The target is an anti-sigma factor antagonist from Spirochaetota.

Target sequence: MELKIRKNGDVYIIDVNGEMDLYNSYKLKELVMKMLEKNVQSFIINLEQVDYIDSSGIGALIYICSTVKKMNLKLAITNIHGSVKKVIELTKLMGYFPITNSIEEALQQMEG

Starting binder: NEFEGLGPGERERAIEKKAAEIKKQLLKLPRAVIRRLKREGVPRAEVRRNARLAFSEVDTAVAILLDDRRNQ

Modelled complex:
């Protein structure tokens, strides 16, 4: 798993590249926690380059989503596709996660 | 929310029922992890350790999702 950070205005975009599994999902959690410590207020998690997710990956997303929500901060998860989208549908989490169809859509929602 | 207006015992039973439903759906994921690790030739001790972690993560996820519903 590689993690790259981009900034668009006040919004931070995390590009996740590779699999989200038992061995690496903690890296995403730790990155978000460090960014929260630095007072980042708005996050986009871009899953465009993620073709596989397991229970650890789903758990990491649930943890991040809950943490950001409790702090009244903004989060979007975008570009889910293929098996990742199927896993989220199978676990009935489509309504729990703040899913958008693109980074552009997520940025528009965060302007509010 | 689906728990609003219920008495204390009734509310706790409804929460437990919802937890069981969520857990049932999430348990499909650790089983797939175990199958993948076995196909990749991961040593049996490591498969067992990773299986325990994956099931523990389901319990944690269920607790988080229920906490969100209780606090709405």
């Amino acid at each position: 798993m590689e993690l790259k950070i981009r900034k668009n205005g006040d919004v931070y975009i995390i590009d996740v590249n590779g699999e989200m599994d038992l061995y690496n999902s903690y890296k995403l959690k730790e990155l978000v926690m460090k960014m929260l410590e630095k007072n980042v207020q708005s996050f986009i998690i871009n899953l465009e380059q993620v073709d596989y997710i397991d229970s650890s990956g789903i758990g990491a997303l649930i943890y991040i989503c809950s943490t950001v929500k409790k702090m009244n901060l903004k989060l979007a998860i975008t570009n889910i596709h293929g098996s990742v989208k199927k896993v989220i549908e199978l676990t009935k989490l489509m309504g729990y996660f703040p899913i958008t169809n693109s980074i552009e859509e997520a940025l528009q929602q965060m302007e509010g | 929310n689906e728990f609003e207006g219920l008495g204390p015992g009734e509310r706790e039973r409804a929460i437990e029922k919802k937890a069981a439903e969520i857990k049932k759906q999430l348990l499909k994921l650790p089983r797939a992890v175990i199958r993948r690790l076995k196909r990749e030739g991961v040593p049996r001790a490591e498969v067992r350790r990773n299986a325990r972690l994956a099931f523990s993560e389901v319990d944690t996820a269920v607790a988080i999702l229920l906490d969100d519903r209780r606090n709405q």

All structures and binding effects described here are predicted by computation, and none has been measured in a lab.

The first trial puts Leu29Glu + Asp67Leu into the starting binder and gives a predicted loss. Leu29, in the binder's first helix, lies against target Ser55, Ile58, Val87 and Thr91, while Asp67, in the second helix, forms a salt bridge with target Lys70. The variant cannot be placed reliably on the target. A charge in a largely nonpolar patch and the removal of a charge pair could each be costly. The starting binder remains the template, meaning the best design so far, on which the next trial is built.

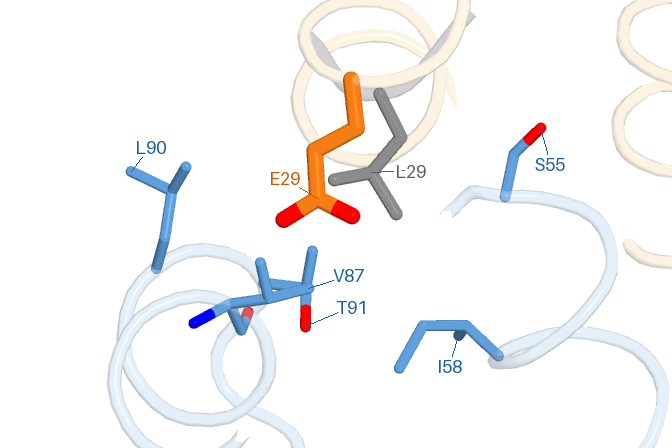
Leu29Glu is overlaid on the template's pose, with the old side chain in gray, the new one in orange, and target Ser55, Ile58, Val87, Leu90 and Thr91 in blue. Here and below, any dashes link polar atoms that lie close in one sampled model; the description keeps to bonds found in a majority of the models.

Gln25Glu leaves predicted binding about where it was. Both side chains rest against target Thr91 and Lys92 from the first helix. Glutamate has nearly the shape of glutamine and forms no salt bridge with that lysine, so its charge seems to add little. The template keeps Gln25.

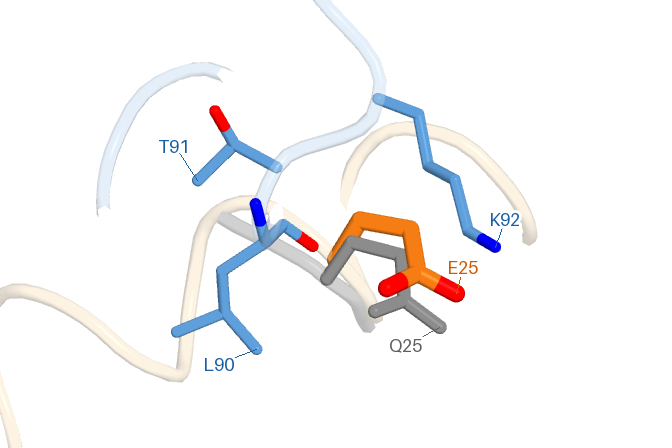
Gln25Glu is shown beside target Leu90, Thr91 and Lys92.

With Arg36Gln, the result is a predicted loss. Arg36, in the first helix, pairs with target Glu19 and leans on target Tyr52. The shorter, neutral glutamine cannot form that salt bridge, which may matter in this template, but the variant's binding geometry is too uncertain to confirm the cause. Arg36 stays.

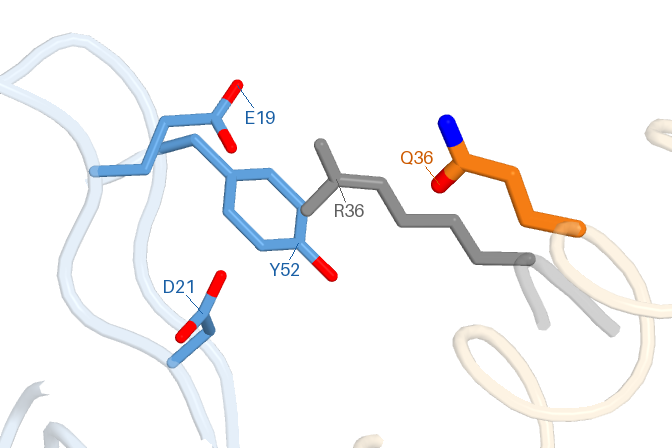
Arg36Gln appears with target Glu19, Asp21 and Tyr52.

Leu29Tyr + Ile64Phe also brings a predicted loss and is dropped. Leu29 occupies the patch around target Val87, and Ile64, in the second helix, meets target Ile62 and Tyr63. No dependable arrangement emerges for the variant. The aromatic rings may be too bulky for sites that suit aliphatic side chains, although either change could be responsible.

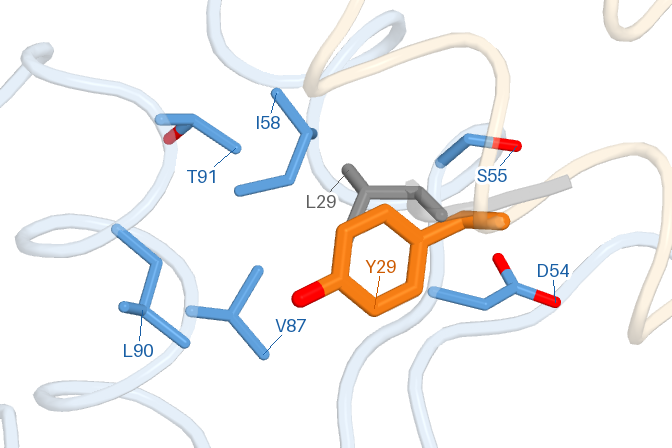
Leu29Tyr is drawn among target Asp54, Ser55, Ile58, Val87, Leu90 and Thr91.

Pro30Ala produces a large predicted gain and becomes the template. Proline sits against target Ser55, whereas alanine only grazes it, so direct contact hardly explains the result. Proline lacks the backbone NH needed for helical hydrogen bonding, and alanine may let the first helix settle more favorably. Contacts do shift along that helix: binder Glu21 reaches target Lys92, binder Ile22 reaches target Leu93, binder Gln25 trades target Lys92 for Leu90, and binder Leu29 lets go of target Ile58.

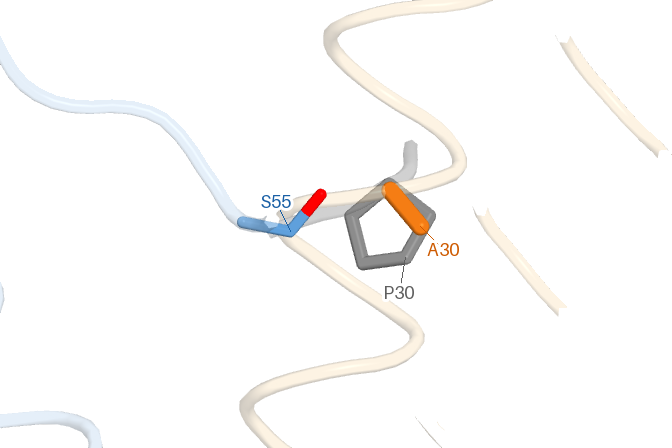
Pro30Ala is shown next to target Ser55.

A large predicted loss follows from Asp68Gln. In the template, this second-helix aspartate hydrogen-bonds to target Ser66 and Tyr96 and rests against the tyrosine. Glutamine keeps all of that and adds packing and a backbone hydrogen bond with Ser66, so the contacts do not account for the loss. One possibility is that the negative charge matters near target Lys69 and Lys70. Asp68 is retained.

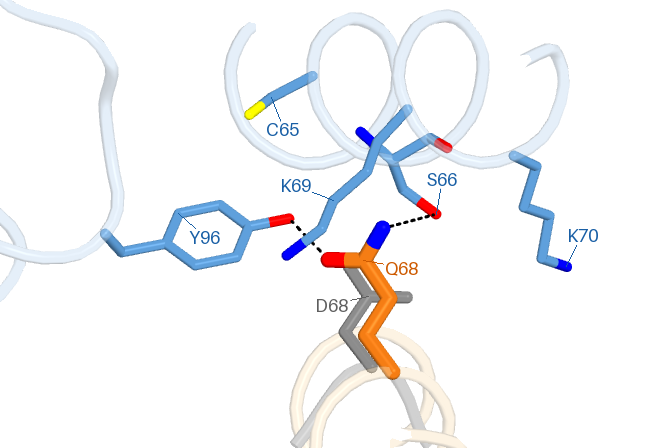
Asp68Gln appears with target Cys65, Ser66, Lys69, Lys70 and Tyr96.

Glu21Ala is predicted to be neutral and is not adopted. This first-helix position touches target Lys92 with either side chain, which suggests that the carboxylate contributes little despite the positive charge nearby.

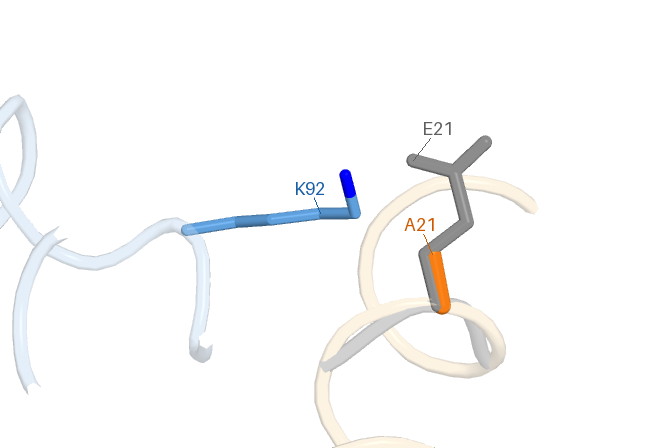
Glu21Ala is drawn beside target Lys92.

For Leu37Val + Ala61Lys, the prediction is a large loss, and the template stands. Leu37, in the first helix, covers target Leu22 and Tyr23, while Ala61, in the second, just brushes target Gly59 and Ile62. The variant has no trustworthy placement. Valine has less reach and suits helices less well than leucine, and lysine may not fit where the target's helix passes close by, but the trial cannot separate these effects.

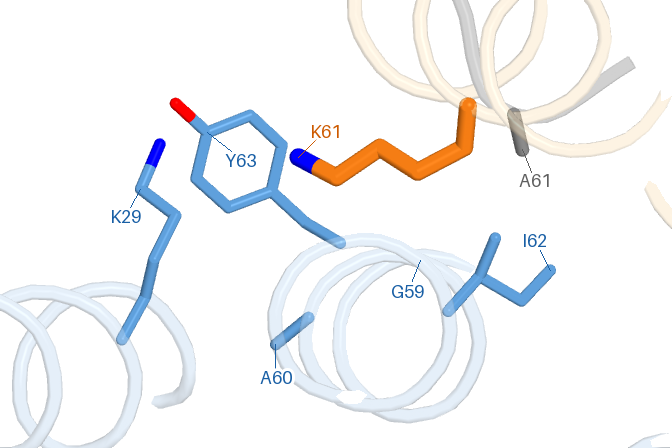
Ala61Lys is shown with target Lys29, Gly59, Ala60, Ile62 and Tyr63.

Gln25Ala + Asn50Leu makes no appreciable difference to the prediction. Ala25 keeps target Thr91 but gives up Leu90. In the second helix, Leu50 touches target Tyr23 as well as the Leu22 that asparagine already reaches. Elsewhere, packing is lost between binder Leu26 and target Thr91, and between binder Glu57 and target Ser56. These shifts may cancel or may all be minor, and neither change is kept.

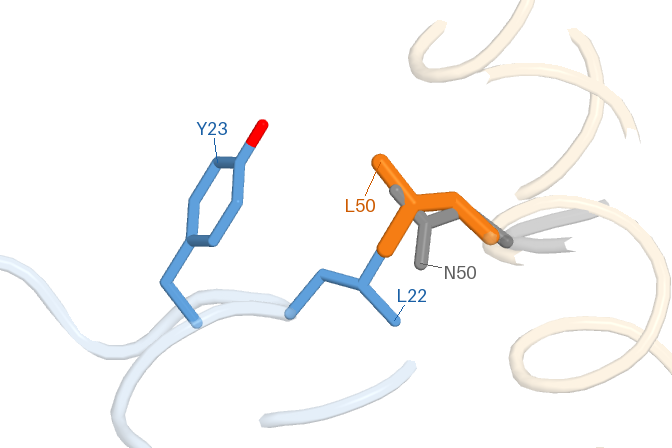
Asn50Leu appears alongside target Leu22 and Tyr23.

Leu29Ser + Ile64Met comes out as a large predicted loss and is discarded. Ser29 stays against target Ser55 and hydrogen-bonds to its backbone, but no longer reaches target Val87 or Thr91. Met64 keeps target Tyr63 while exchanging Ile62 for Ser66. Binder Glu21 also leaves target Lys92, and binder Arg36 loses a hydrogen bond to target Tyr52. Both changes give up nonpolar contact, and the new hydrogen bond apparently cannot make up for that.

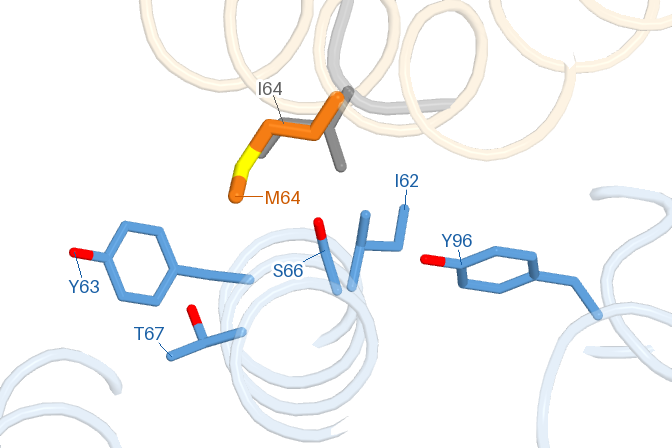
Ile64Met is drawn among target Ile62, Tyr63, Ser66, Thr67 and Tyr96.

Leu53Lys + Ala61Ser yields a predicted gain, and both second-helix changes enter the template. Leu53 scarcely reaches target Leu22, whereas lysine donates a hydrogen bond to that residue's backbone. Ser61, like alanine, only skims target Gly59 and Ile62. The new hydrogen bond is a plausible source of the gain, though neither change is tested alone.

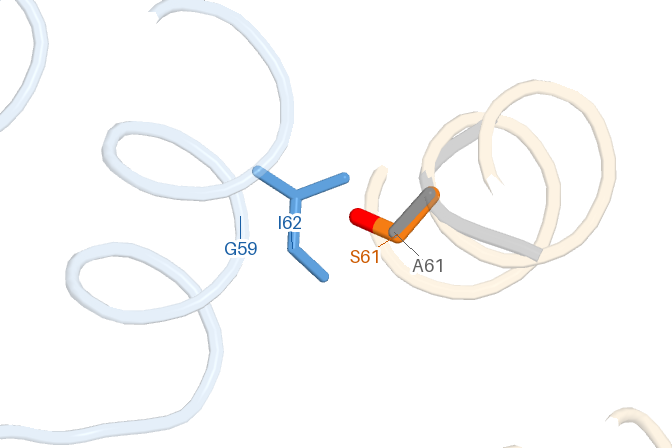
Ala61Ser is shown with target Gly59 and Ile62.

After Arg36Asp + Arg69Glu, predicted binding is essentially unchanged, so both arginines stay. Asp36 has no lasting contact, having lost the salt bridge to target Glu19 and the hydrogen bond to target Tyr52. Position 69, near the end of the second helix, hardly meets target Tyr96 either way. This is surprising after Arg36Gln, and the contacts do not explain it. The newer template or the accompanying change may compensate, but the Glu19 salt bridge is evidently not always needed.

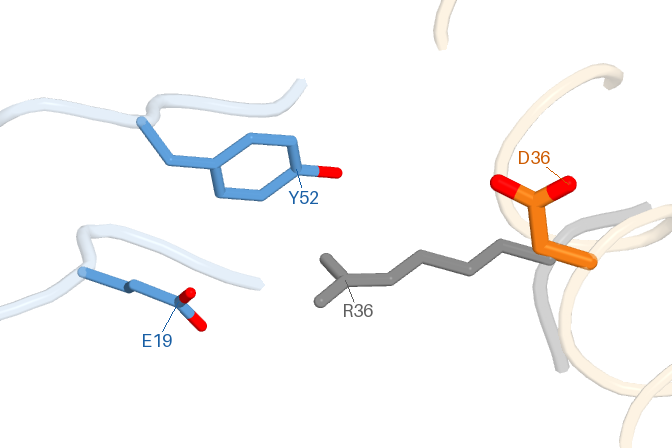
Arg36Asp appears beside target Glu19 and Tyr52.

Leu29Tyr + Glu46Asp leads to a large predicted loss and is set aside. Leucine here contacts target Ser55 and Val87, while tyrosine contacts Val87 and Thr91. In the second helix, the shorter Asp46 loses glutamate's hydrogen bond to target Tyr23. Binder Asn50 loses its own hydrogen bond to that tyrosine, and binder Glu57 its packing against target Ser56. Each replacement of Leu29 so far accompanies a loss, which points to a preference for leucine, although a second change is always present.

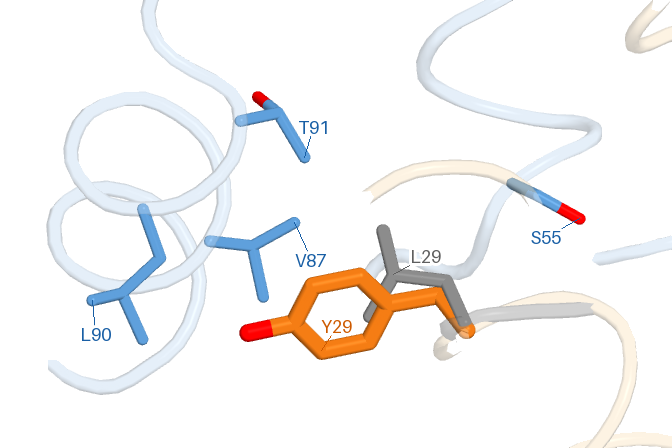
Leu29Tyr is drawn with target Ser55, Val87, Leu90 and Thr91.

Val33Lys + Arg69Trp gives a predicted gain, and the pair is carried forward. Val33, in the first helix, touches only target Asp54. Lysine keeps that contact, extends to target Leu22 and Asp21, and forms a salt bridge with Asp21, a good match for this acidic area. Trp69 lies against target Tyr96, which arginine only brushes. Binder Asn50 also gains packing with target Tyr23, while binder Glu57 loses packing with target Ser56. The charge pair, the aromatic contact or both could supply the gain.

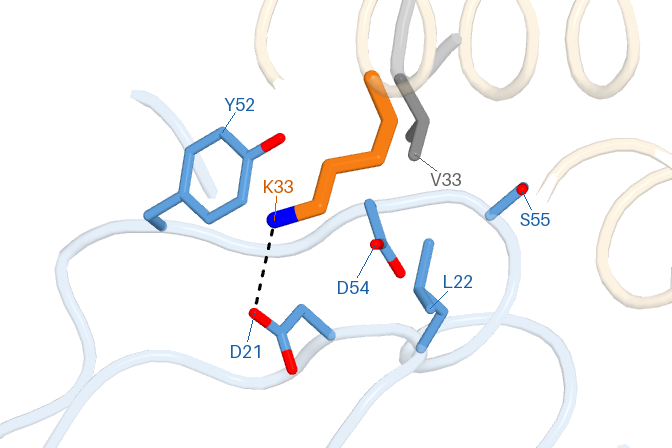
Val33Lys is shown among target Asp21, Leu22, Tyr52, Asp54 and Ser55.

The prediction holds level with Ile22Val + Glu57Gln, and the template is unchanged. Ile22, in the first helix, lightly touches target Thr91, Lys92 and Leu93, while valine settles against Leu93. In the second helix, Gln57 preserves glutamate's hydrogen bond to target Ser56, suggesting that this bond needs no charge. Binder Asp68 picks up packing against target Tyr96, with no evident net benefit.

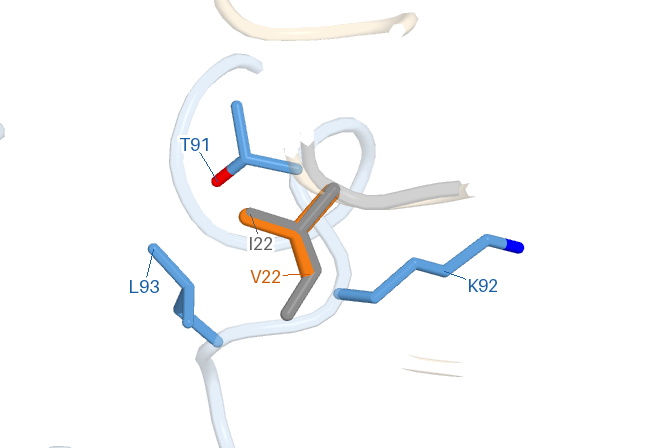
Ile22Val appears with target Thr91, Lys92 and Leu93.

Leu65Pro causes a large predicted loss and is rejected. Leu65 nestles among target Ile62, Leu93 and Tyr96, and the proline variant cannot be positioned with confidence. Proline probably both removes much of this hydrophobic packing and distorts the second helix.

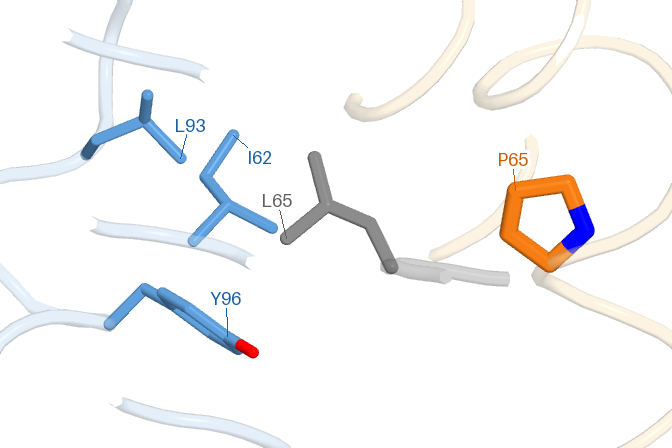
Leu65Pro is overlaid on the template's pose beside target Ile62, Leu93 and Tyr96.

Trp69Phe gives neither a predicted gain nor a loss. The smaller ring makes only glancing contact with target Tyr96, while binder Asp68 gains packing against that residue. Tryptophan's fuller contact therefore seems dispensable, though Trp69 remains in the template.

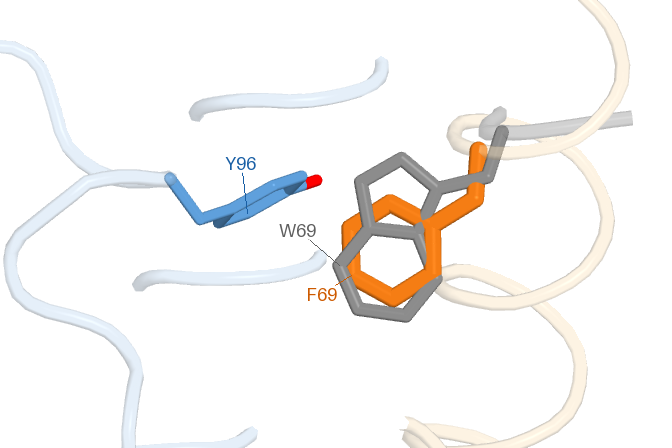
Trp69Phe is drawn next to target Tyr96.

Gln25Ala + Glu46Thr is about even with the template in predicted binding and is not kept. Ala25 again holds target Thr91 and loses Leu90. Thr46 makes no stable contact in place of the hydrogen bond to target Tyr23, and binder Asn50 stops packing against that ring. Since the Glu46 hydrogen bond can go at little apparent cost here, Leu29Tyr looks the likelier cause of the earlier loss with Leu29Tyr + Glu46Asp.

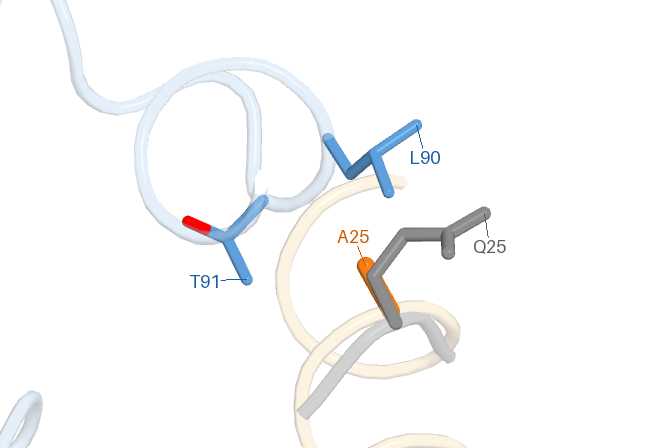
Gln25Ala is shown beside target Leu90 and Thr91.

The best design of the series carries Pro30Ala + Val33Lys + Leu53Lys + Ala61Ser + Arg69Trp. It shows a large predicted gain over the starting binder, and its interface is modelled with confidence.

Final sequence: NEFEGLGPGERERAIEKKAAEIKKQLLKLARAKIRRLKREGVPRAEVRRNARKAFSEVDTSVAILLDDWRNQ

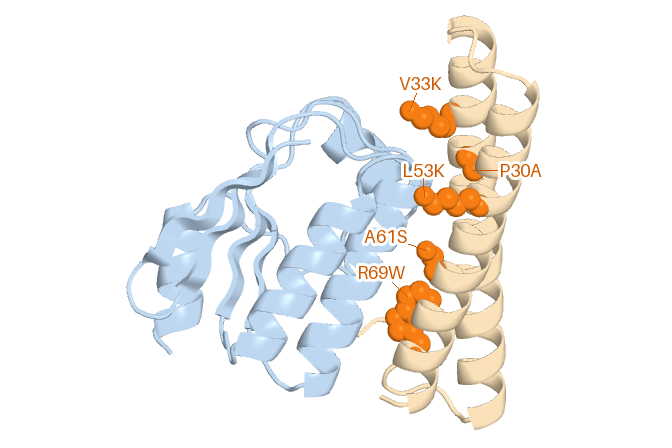
The whole final complex is shown with the target in pale blue, the binder in pale orange, and side chains that differ from the start as orange spheres.

Against this target, the predictions favor two helices with aliphatic side chains on the nonpolar patches: binder Leu29 by target Ser55 and Val87, Leu37 on target Tyr23, Ile64 on target Ile62 and Tyr63, and Leu65 among target Ile62, Leu93 and Tyr96. The evidence for the first three comes from paired changes, and for Leu65 only from proline. Single changes give the clearest support to alanine over proline at binder position 30, and to aspartate over glutamine at 68, where the final design hydrogen-bonds to target Ser66 and Tyr96 and pairs with target Lys70.

Around that core, the predictions favor binder Lys33 facing target Asp21 together with an aromatic ring at 69, and binder Lys53 reaching the backbone of target Leu22 together with a small residue at 61. Arginine is the safer choice at binder position 36, though its value appears to depend on context, while positions 21, 22, 25, 46, 50 and 57 each tolerate at least one substitution. The things to avoid in the binder are proline at 30 or 65, loss of the acid at 68 and, less certainly, a long charged side chain at 61 or a charged, small polar or bulky aromatic residue at 29.